# Mutating a minibinder against a Minwuia HIT family protein

Target, a HIT family protein from Minwuia (possibly one domain of it): MAAGFRIDPRLADMSLAVGDWPLCHVRLVDDGRWPWLLLIPRREGAVELFDLSQADRAALIEEAAEAARAVRELIGADKTNVATLGNQVPQMHVHVIGRLKGDAAWPGPIWGAGEPEPMEPEAAHELVERLRDMVDIRFTF

Starting binder, 66 residues: MSEEEDERLYEKYRKKLLEAAESDEDVDDEEVDRVLEEIRKVQRRLGRGIGVYIQMKLFEKRRRRR

Co-folded model of the target and the binder:
């Protein structure tokens, strides 16, 4: 964990740590309806995309693309969704979700759909381990 | 037809899929596909997921040829 960088408790409380990429702290949302990652740029005070430097915005998109490949490969997803939505939690974070046709919200967005389905701790841990193993960009801890 | 019946069917099918996911034996792809078809009908009405862990395990078992 980088000194001085803090994750908003509302993001931390809904998720489990996966690890750190060069730019983002990566978390798995505790909602078993879909593989759902949060990418949080480790830049103090970042709220909007334009708060990030051009180089950091480029890094963010590369890490988002890697996360999207990972959630697709994790379950054989039909599509990935990549989005940012900071109305509730202003700290900059990018959602990356694997979607299957016929999933709980298909074809709609996941926000506002039903209720989160928390995972068994051991299942969540195995998902995190699997995600760490399948990516080309190495995590640090 | 009722939400209670849908919940019962959802749990029945989820249990079958979990058992297949965690079994040491190879999965019967046709049986798994049949159960997946059935649970999707019910999960859509309930707004429920099948479970990422279950989906991961089944996907890995069925797609890999090691």
């Amino acid at each position: 964990m980088a000194a001085g960088f803090r994750i908003d408790p509302r993001l931390a409380d809904m998720s489990l740590a996966v690890g750190d990429w060069p730019l983002c702290h990566v978390r798995l949302v505790d909602d078993g309806r879909w593989p759902w990652l949060l990418l949080i740029p480790r830049r103090e005070g970042a709220v909007e995309l334009f708060d990030l430097s051009q180089a950091d915005r480029a890094a963010l998109i590369e890490e988002a693309a890697e996360a999207a490949r990972a959630v697709r490969e994790l379950i054989g997803a039909d599509k990935t969704n990549v989005a940012t939505l900071g109305n509730q939690v202003p700290q900059m974070h990018v959602h990356v979700i694997g979607r299957l046709k016929g999933d709980a919200a298909w074809p709609g967005p996941i926000w506002g759909a039903g209720e989160p389905e928390p995972m068994e701790p051991e299942a969540a841990h195995e998902l995190v381990e699997r995600l760490r193993d399948m990516v080309d960009i190495r995590f640090t801890f | 037809m009722s939400e209670e019946e849908d919940e019962r069917l959802y749990e029945k099918y989820r249990k079958k899929l979990l058992e297949a996911a965690e079994s040491d034996e190879d999965v019967d792809d046709e049986e798994v596909d049949r159960v997946l078809e059935e649970i999707r009908k019910v999960q859509r009405r309930l707004g429920r997921g099948i479970g990422v862990y279950i989906q991961m395990k089944l996907f890995e078992k069925r797609r890999r040829r090691r």

The site combined a largely nonpolar target patch (W34, P35, L74, I75, L127) with charged neighbors (E73, E117, E126, R130). The binder met it mainly through helix 3 and the preceding loop. All structures and binding effects here were computed, and none was checked by experiment.

## Helix 3 and the flanking helices

M56R+E60D was predicted to bind more weakly than the start, and no reliable pose emerged. Binder M56 had lain against target L74, E126, L127 and R130, while E60 formed a salt bridge with R130. Arginine beside that positive residue, or aspartate's shorter reach, could have been responsible.

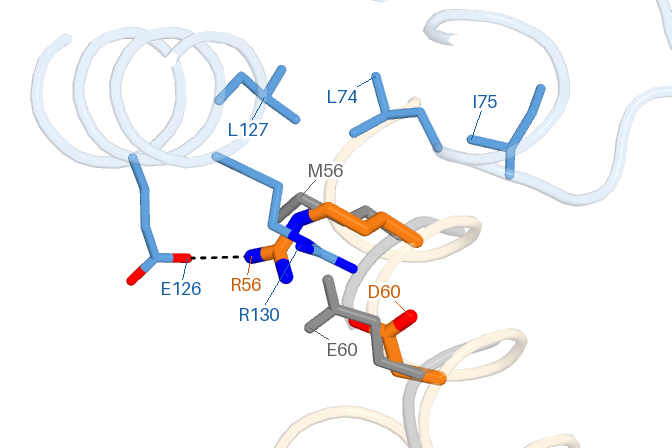
M56R+E60D near target L74, L127 and R130, with old side chains gray, new ones orange and target residues blue. Only one of the repeated predictions is pictured each time, with dashes for its possible hydrogen bonds; only those that persist from model to model count as bonds in the text.

V52M+E60Y also gave a predicted loss. Binder M52 kept valine's backbone hydrogen bond to target G32 and its packing on W34, P35 and L127, and reached M119. Y60 hydrogen-bonded to the target's E73 backbone but gave up the R130 salt bridge, a plausible cost.

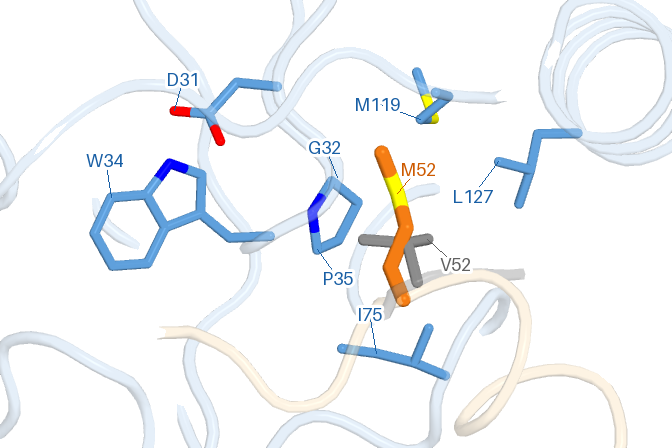
V52M beside target G32, W34, P35, M119 and L127.

With Q43L+M56N, predicted affinity was essentially unchanged. Binder N56 packed only on target L127 but hydrogen-bonded to the L74 backbone, perhaps offsetting the lost methionine contacts. L43, like the glutamine, only grazed the target.

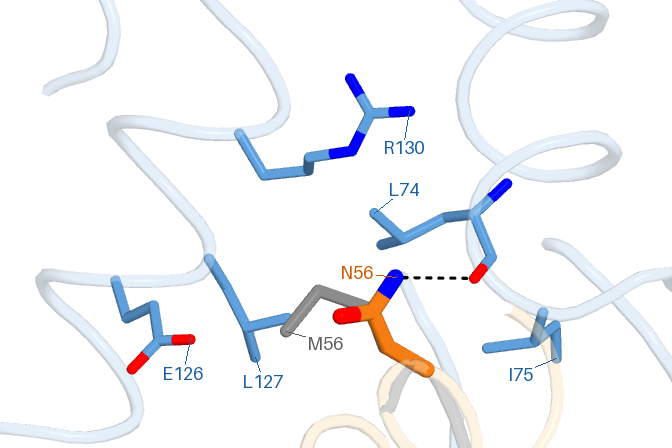
M56N among target L74, E126, L127 and R130.

Y10F+Q43S was predicted to bind more tightly and became the best design so far. Binder F10 lost tyrosine's faint contact with target E117, and S43 only brushed target G102 and A104. These contacts did not explain the gain.

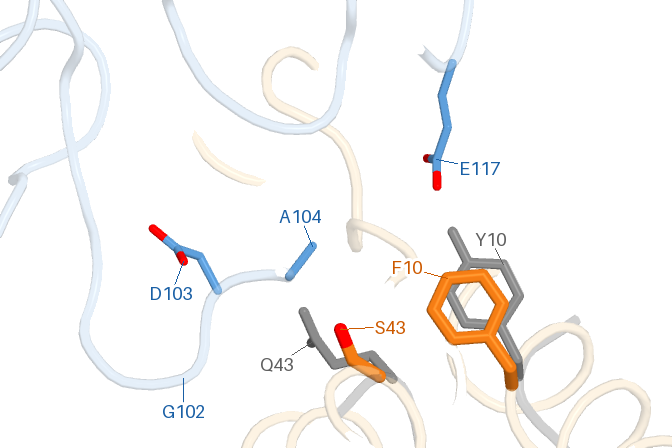
Y10F+Q43S with target G102, D103, A104 and E117.

Predicted affinity fell with V52I+K57R. Binder I52 kept valine's contacts, but R57 lost lysine's salt bridge to target E126, and binder Y53 left target A123. Preserving the charge had not preserved the pairing.

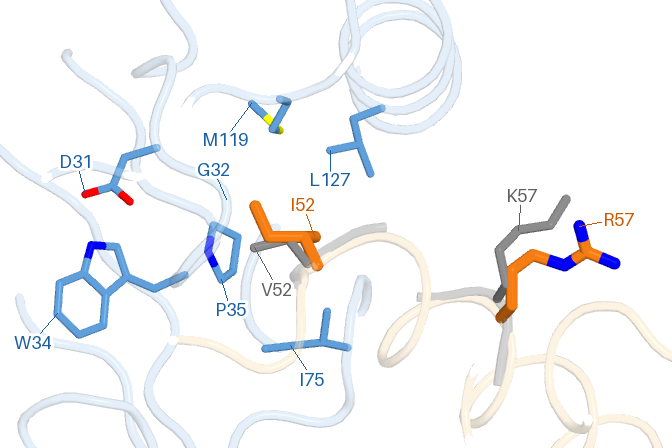
V52I+K57R with target G32, W34, P35 and L127.

M56Q+F59V scored about level with the best design so far. Binder Q56 retained target L74 and L127, and V59 retained I75 but lost G76. Binder Q55 also left target L100, so some trimming of the packing appeared tolerable.

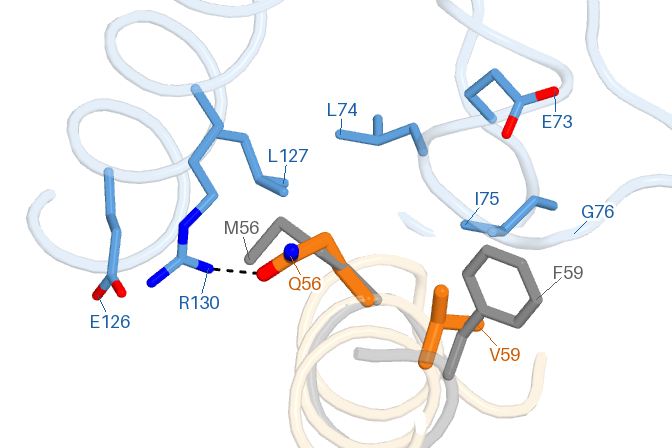
M56Q+F59V facing target L74, I75, G76 and L127.

## The binder loop and the nonpolar patch

R48F+M56L was predicted to bind far worse. Binder F48 could not replace arginine's salt bridge to target E117, and L56 kept only L74 of methionine's partners. Because smaller residues at 56 had been tolerated, the lost bridge or leucine's shape seemed likelier causes than lost bulk.

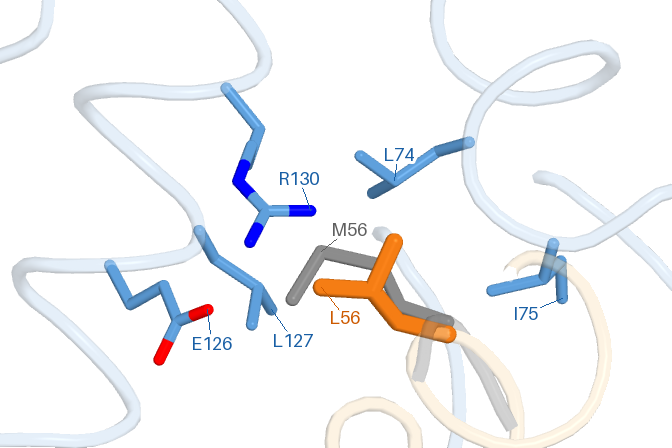
M56L near target L74, E126, L127 and R130.

V52D+K57E produced a large predicted loss and no dependable pose. It put a carboxylate where binder V52 had met target W34 and P35, and another where K57 had paired with target E126. Charge burial and repulsion were both plausible penalties.

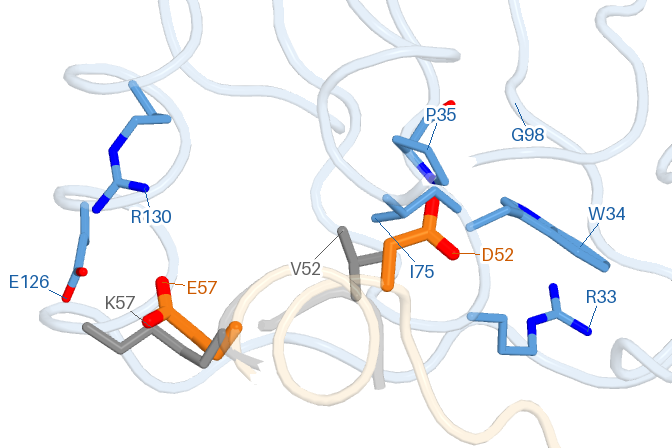
V52D+K57E laid onto the earlier design's pose, with target W34, P35, E126 and R130.

R40Q+F59I made no clear difference to predicted binding and was not kept. Binder Q40 turned arginine's glancing contacts into a hydrogen bond to the target's K101 backbone and packing on G102. I59 held target I75 but lost G76, so the effects may have cancelled.

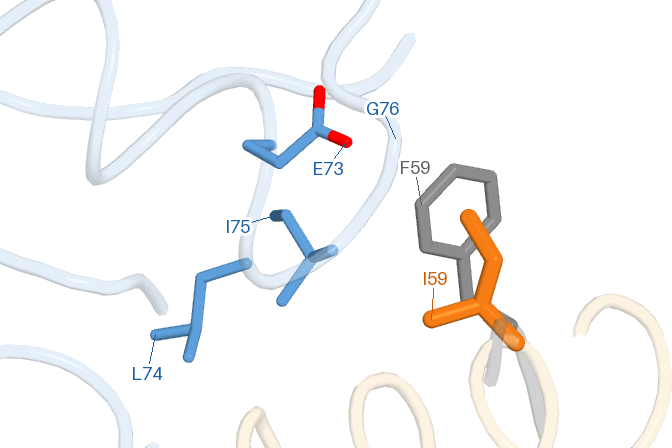
F59I beside target E73, L74, I75 and G76.

V52F+M56F+F59A was inferior by the score. Binder F52 added target I75 and M119, F56 matched methionine's partners, and A59 kept only I75. Despite new hydrogen bonds elsewhere, binder R48 and G49 both lost their bonds to target E117, suggesting that the added bulk had shifted the loop.

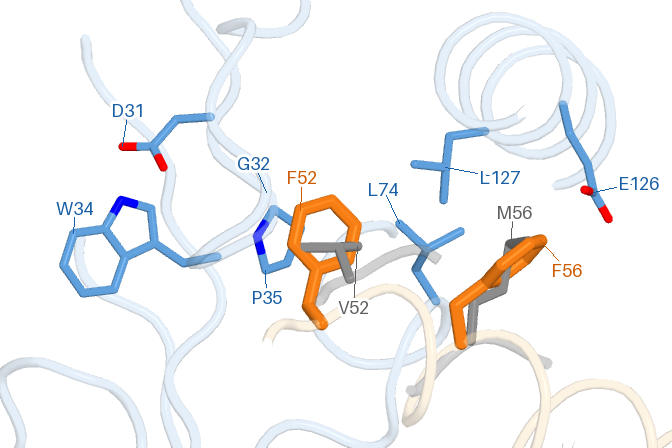
V52F+M56F against target W34, P35, L74 and L127.

## Helix 3 and the edges of the site

S43I+R44L+Q55Y was predicted to bind more weakly. Binder I43 now packed on target A104, L44 remained marginal, and Y55 met target I75 and L100 as glutamine had. Binder Y53 even gained target L127, leaving no evident cause for the loss.

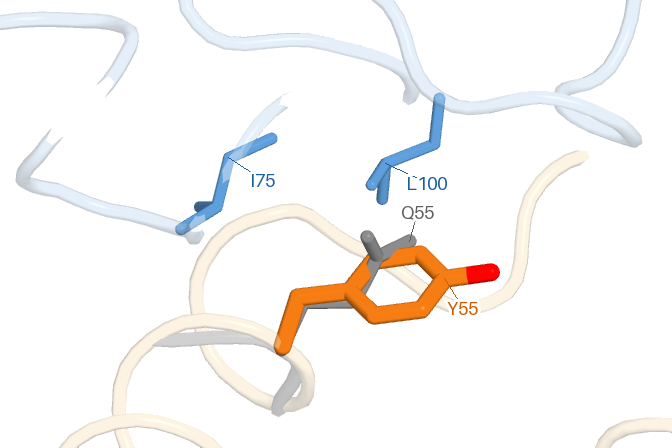
Q55Y next to target I75 and L100.

K57N+F59A lowered predicted affinity. Binder N57 exchanged the salt bridge with target E126 for a hydrogen bond to R130, A59 lost target G76, and the bridge from binder R48 to target E117 disappeared. The neutral hydrogen bond may have been poor compensation.

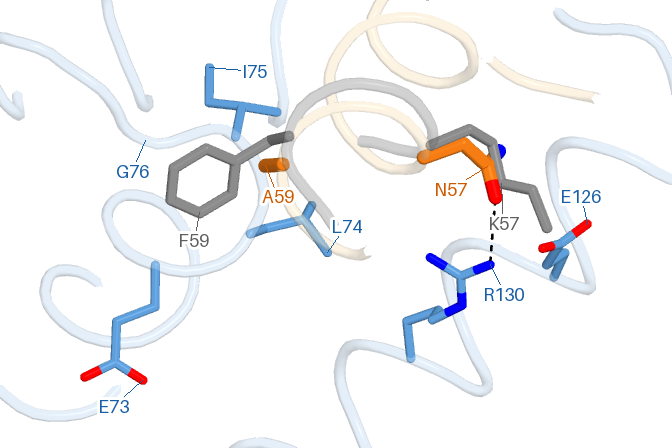
K57N+F59A with target I75, G76, E126 and R130.

D6E+Q55L+F59Y brought a predicted gain and became the best design so far. Binder L55 offered target I75 and L100 a nonpolar partner in place of an amide, while Y59 added target E73 to phenylalanine's contacts. Position 6 stayed clear of the target. Better packing was a reasonable inference, though no mutation was isolated.

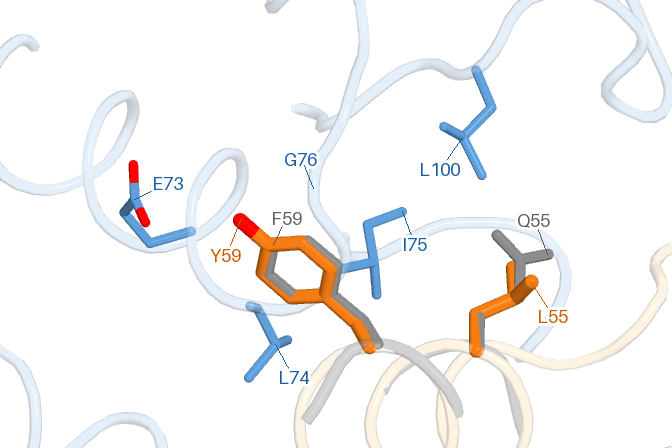
Q55L+F59Y against target E73, I75, G76 and L100.

## The loop, helix 2 and their helix 3 neighbors

G49F+Y53N was predicted to bind much more weakly, with no trustworthy pose. Binder G49 had hydrogen-bonded through its backbone to target E117, and Y53 had rested on target A123. A ring could have distorted the glycine loop, while asparagine removed an aromatic surface.

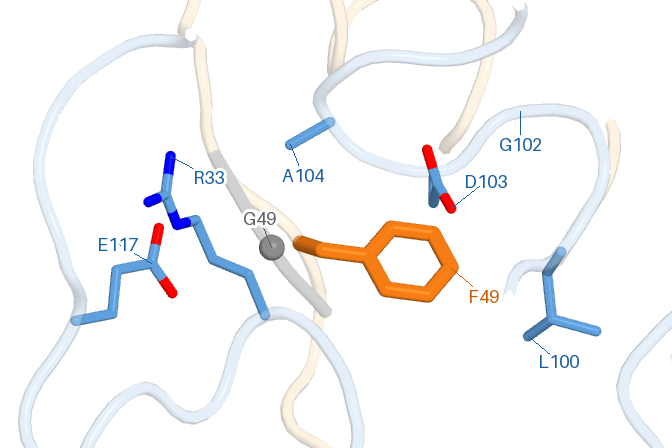
G49F near target R33, L100, A104 and E117.

Predicted binding worsened with G47K+Y59D. Binder K47 traded glycine's faint contacts for packing on target G114, but D59 merely skimmed the stretch tyrosine had covered. A carboxylate probably suited neither the target's nonpolar I75 nor its acidic E73.

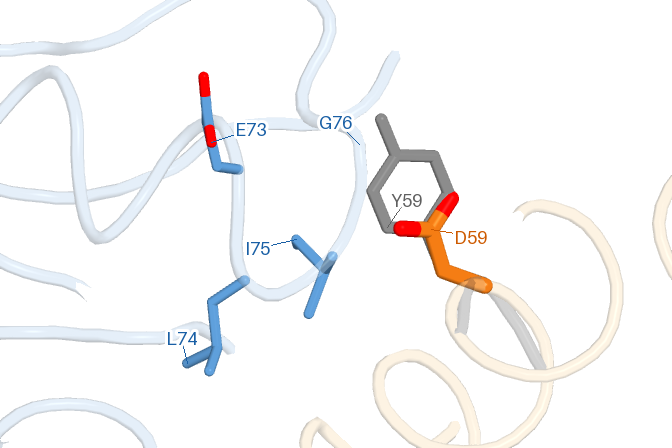
Y59D opposite target E73, L74, I75 and G76.

R44L+Y59T left predicted affinity about where it was. Binder L44 settled on target A105, where arginine had only brushed that loop, and T59 kept just I75. Binder R63 gained a hydrogen bond to the target's E73 backbone, possibly balancing the lost ring.

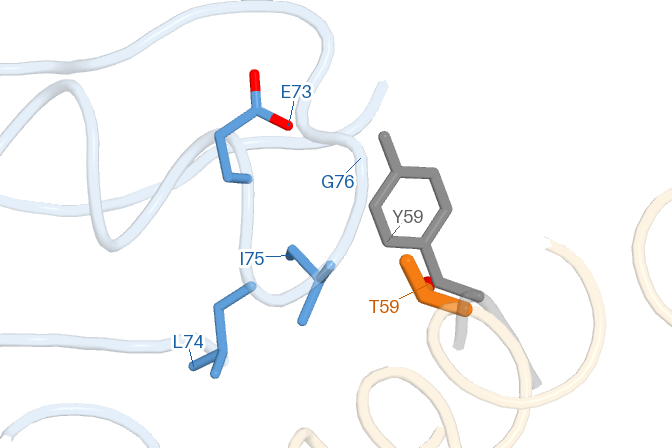
Y59T beside target E73, L74, I75 and G76.

For R44W+M56I, predicted affinity fell sharply. Binder W44 packed on target W106 and hydrogen-bonded to its backbone. However, I56 lost target E126, and binder K57 replaced R63 as the like charge near target R130. Isoleucine's branching or tryptophan's bulk may have strained the fit, but these modest contact changes left the size of the loss unexplained.

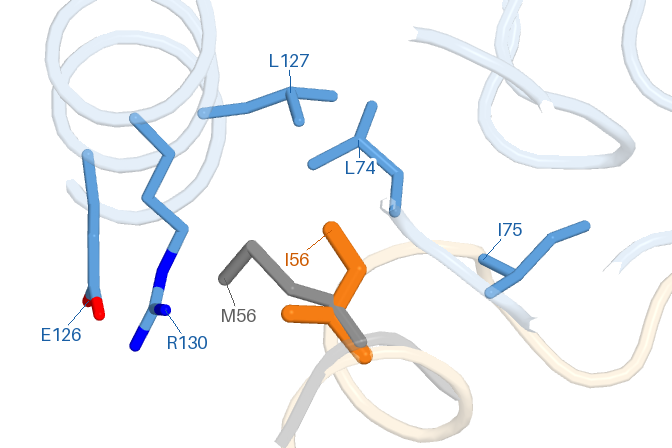
M56I among target L74, E126, L127 and R130.

R40Q+V42L was predicted to bind better and was kept. Binder Q40 packed on target G102, which arginine had scarcely reached, and binder R14 gained a salt bridge to target E117. Position 42 made no lasting target contact before or after. R40Q had earlier been part of a neutral candidate, so L42 may have helped indirectly, although the backgrounds differed.

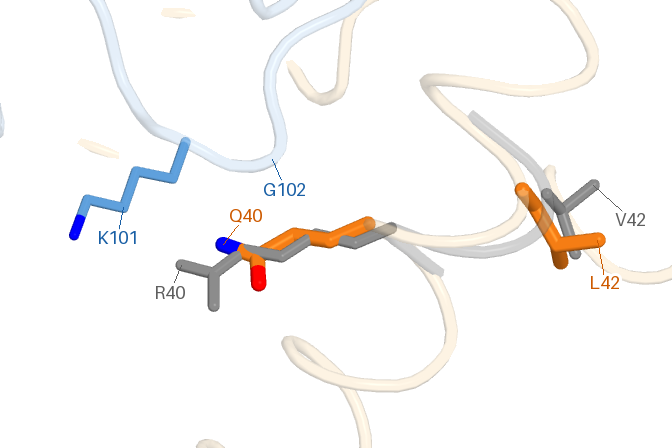
R40Q+V42L with target K101 and G102.

## The complete interface

The best design overall carried D6E+Y10F+R40Q+V42L+Q43S+Q55L+F59Y. It was predicted to bind far more tightly than the start, with a confidently modeled interface.

Final binder: MSEEEEERLFEKYRKKLLEAAESDEDVDDEEVDRVLEEIQKLSRRLGRGIGVYILMKLYEKRRRRR

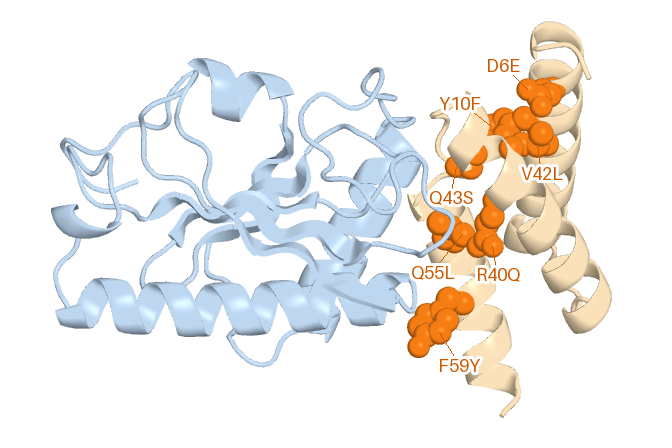
The final complex, with the target pale blue, the binder pale orange and side chains differing from the start as orange spheres.

The predictions favored a nonpolar center on helix 3. Binder V52 fitted target W34, P35 and L127 while bonding to the G32 backbone, and every candidate that enlarged or charged it fared worse. L55 covered target I75 and L100, and Y53 rested on A123. Position 56 suited flexible methionine, although candidates with asparagine or glutamine held level. At 59, tyrosine covered target I75 and G76; candidates with valine, isoleucine or threonine held level, while those with alanine or aspartate fell.

Around that center, the models favored complementary charges: binder K57 with target E126, E60 with R130, R63 with E73, and both R14 and R48 with E117. The backbone of binder G49 also bonded to E117. On helix 2, polar Q40 and small S43 suited the target's loop, with S43 ultimately hydrogen-bonding to the G102 and A104 backbones.

Since mutations always came in groups, these preferences remained inferences. The predictions argued against charges in the nonpolar center, bulk at binder 49 or 52, leucine, isoleucine or phenylalanine at 56, and giving up salt bridges for additional packing.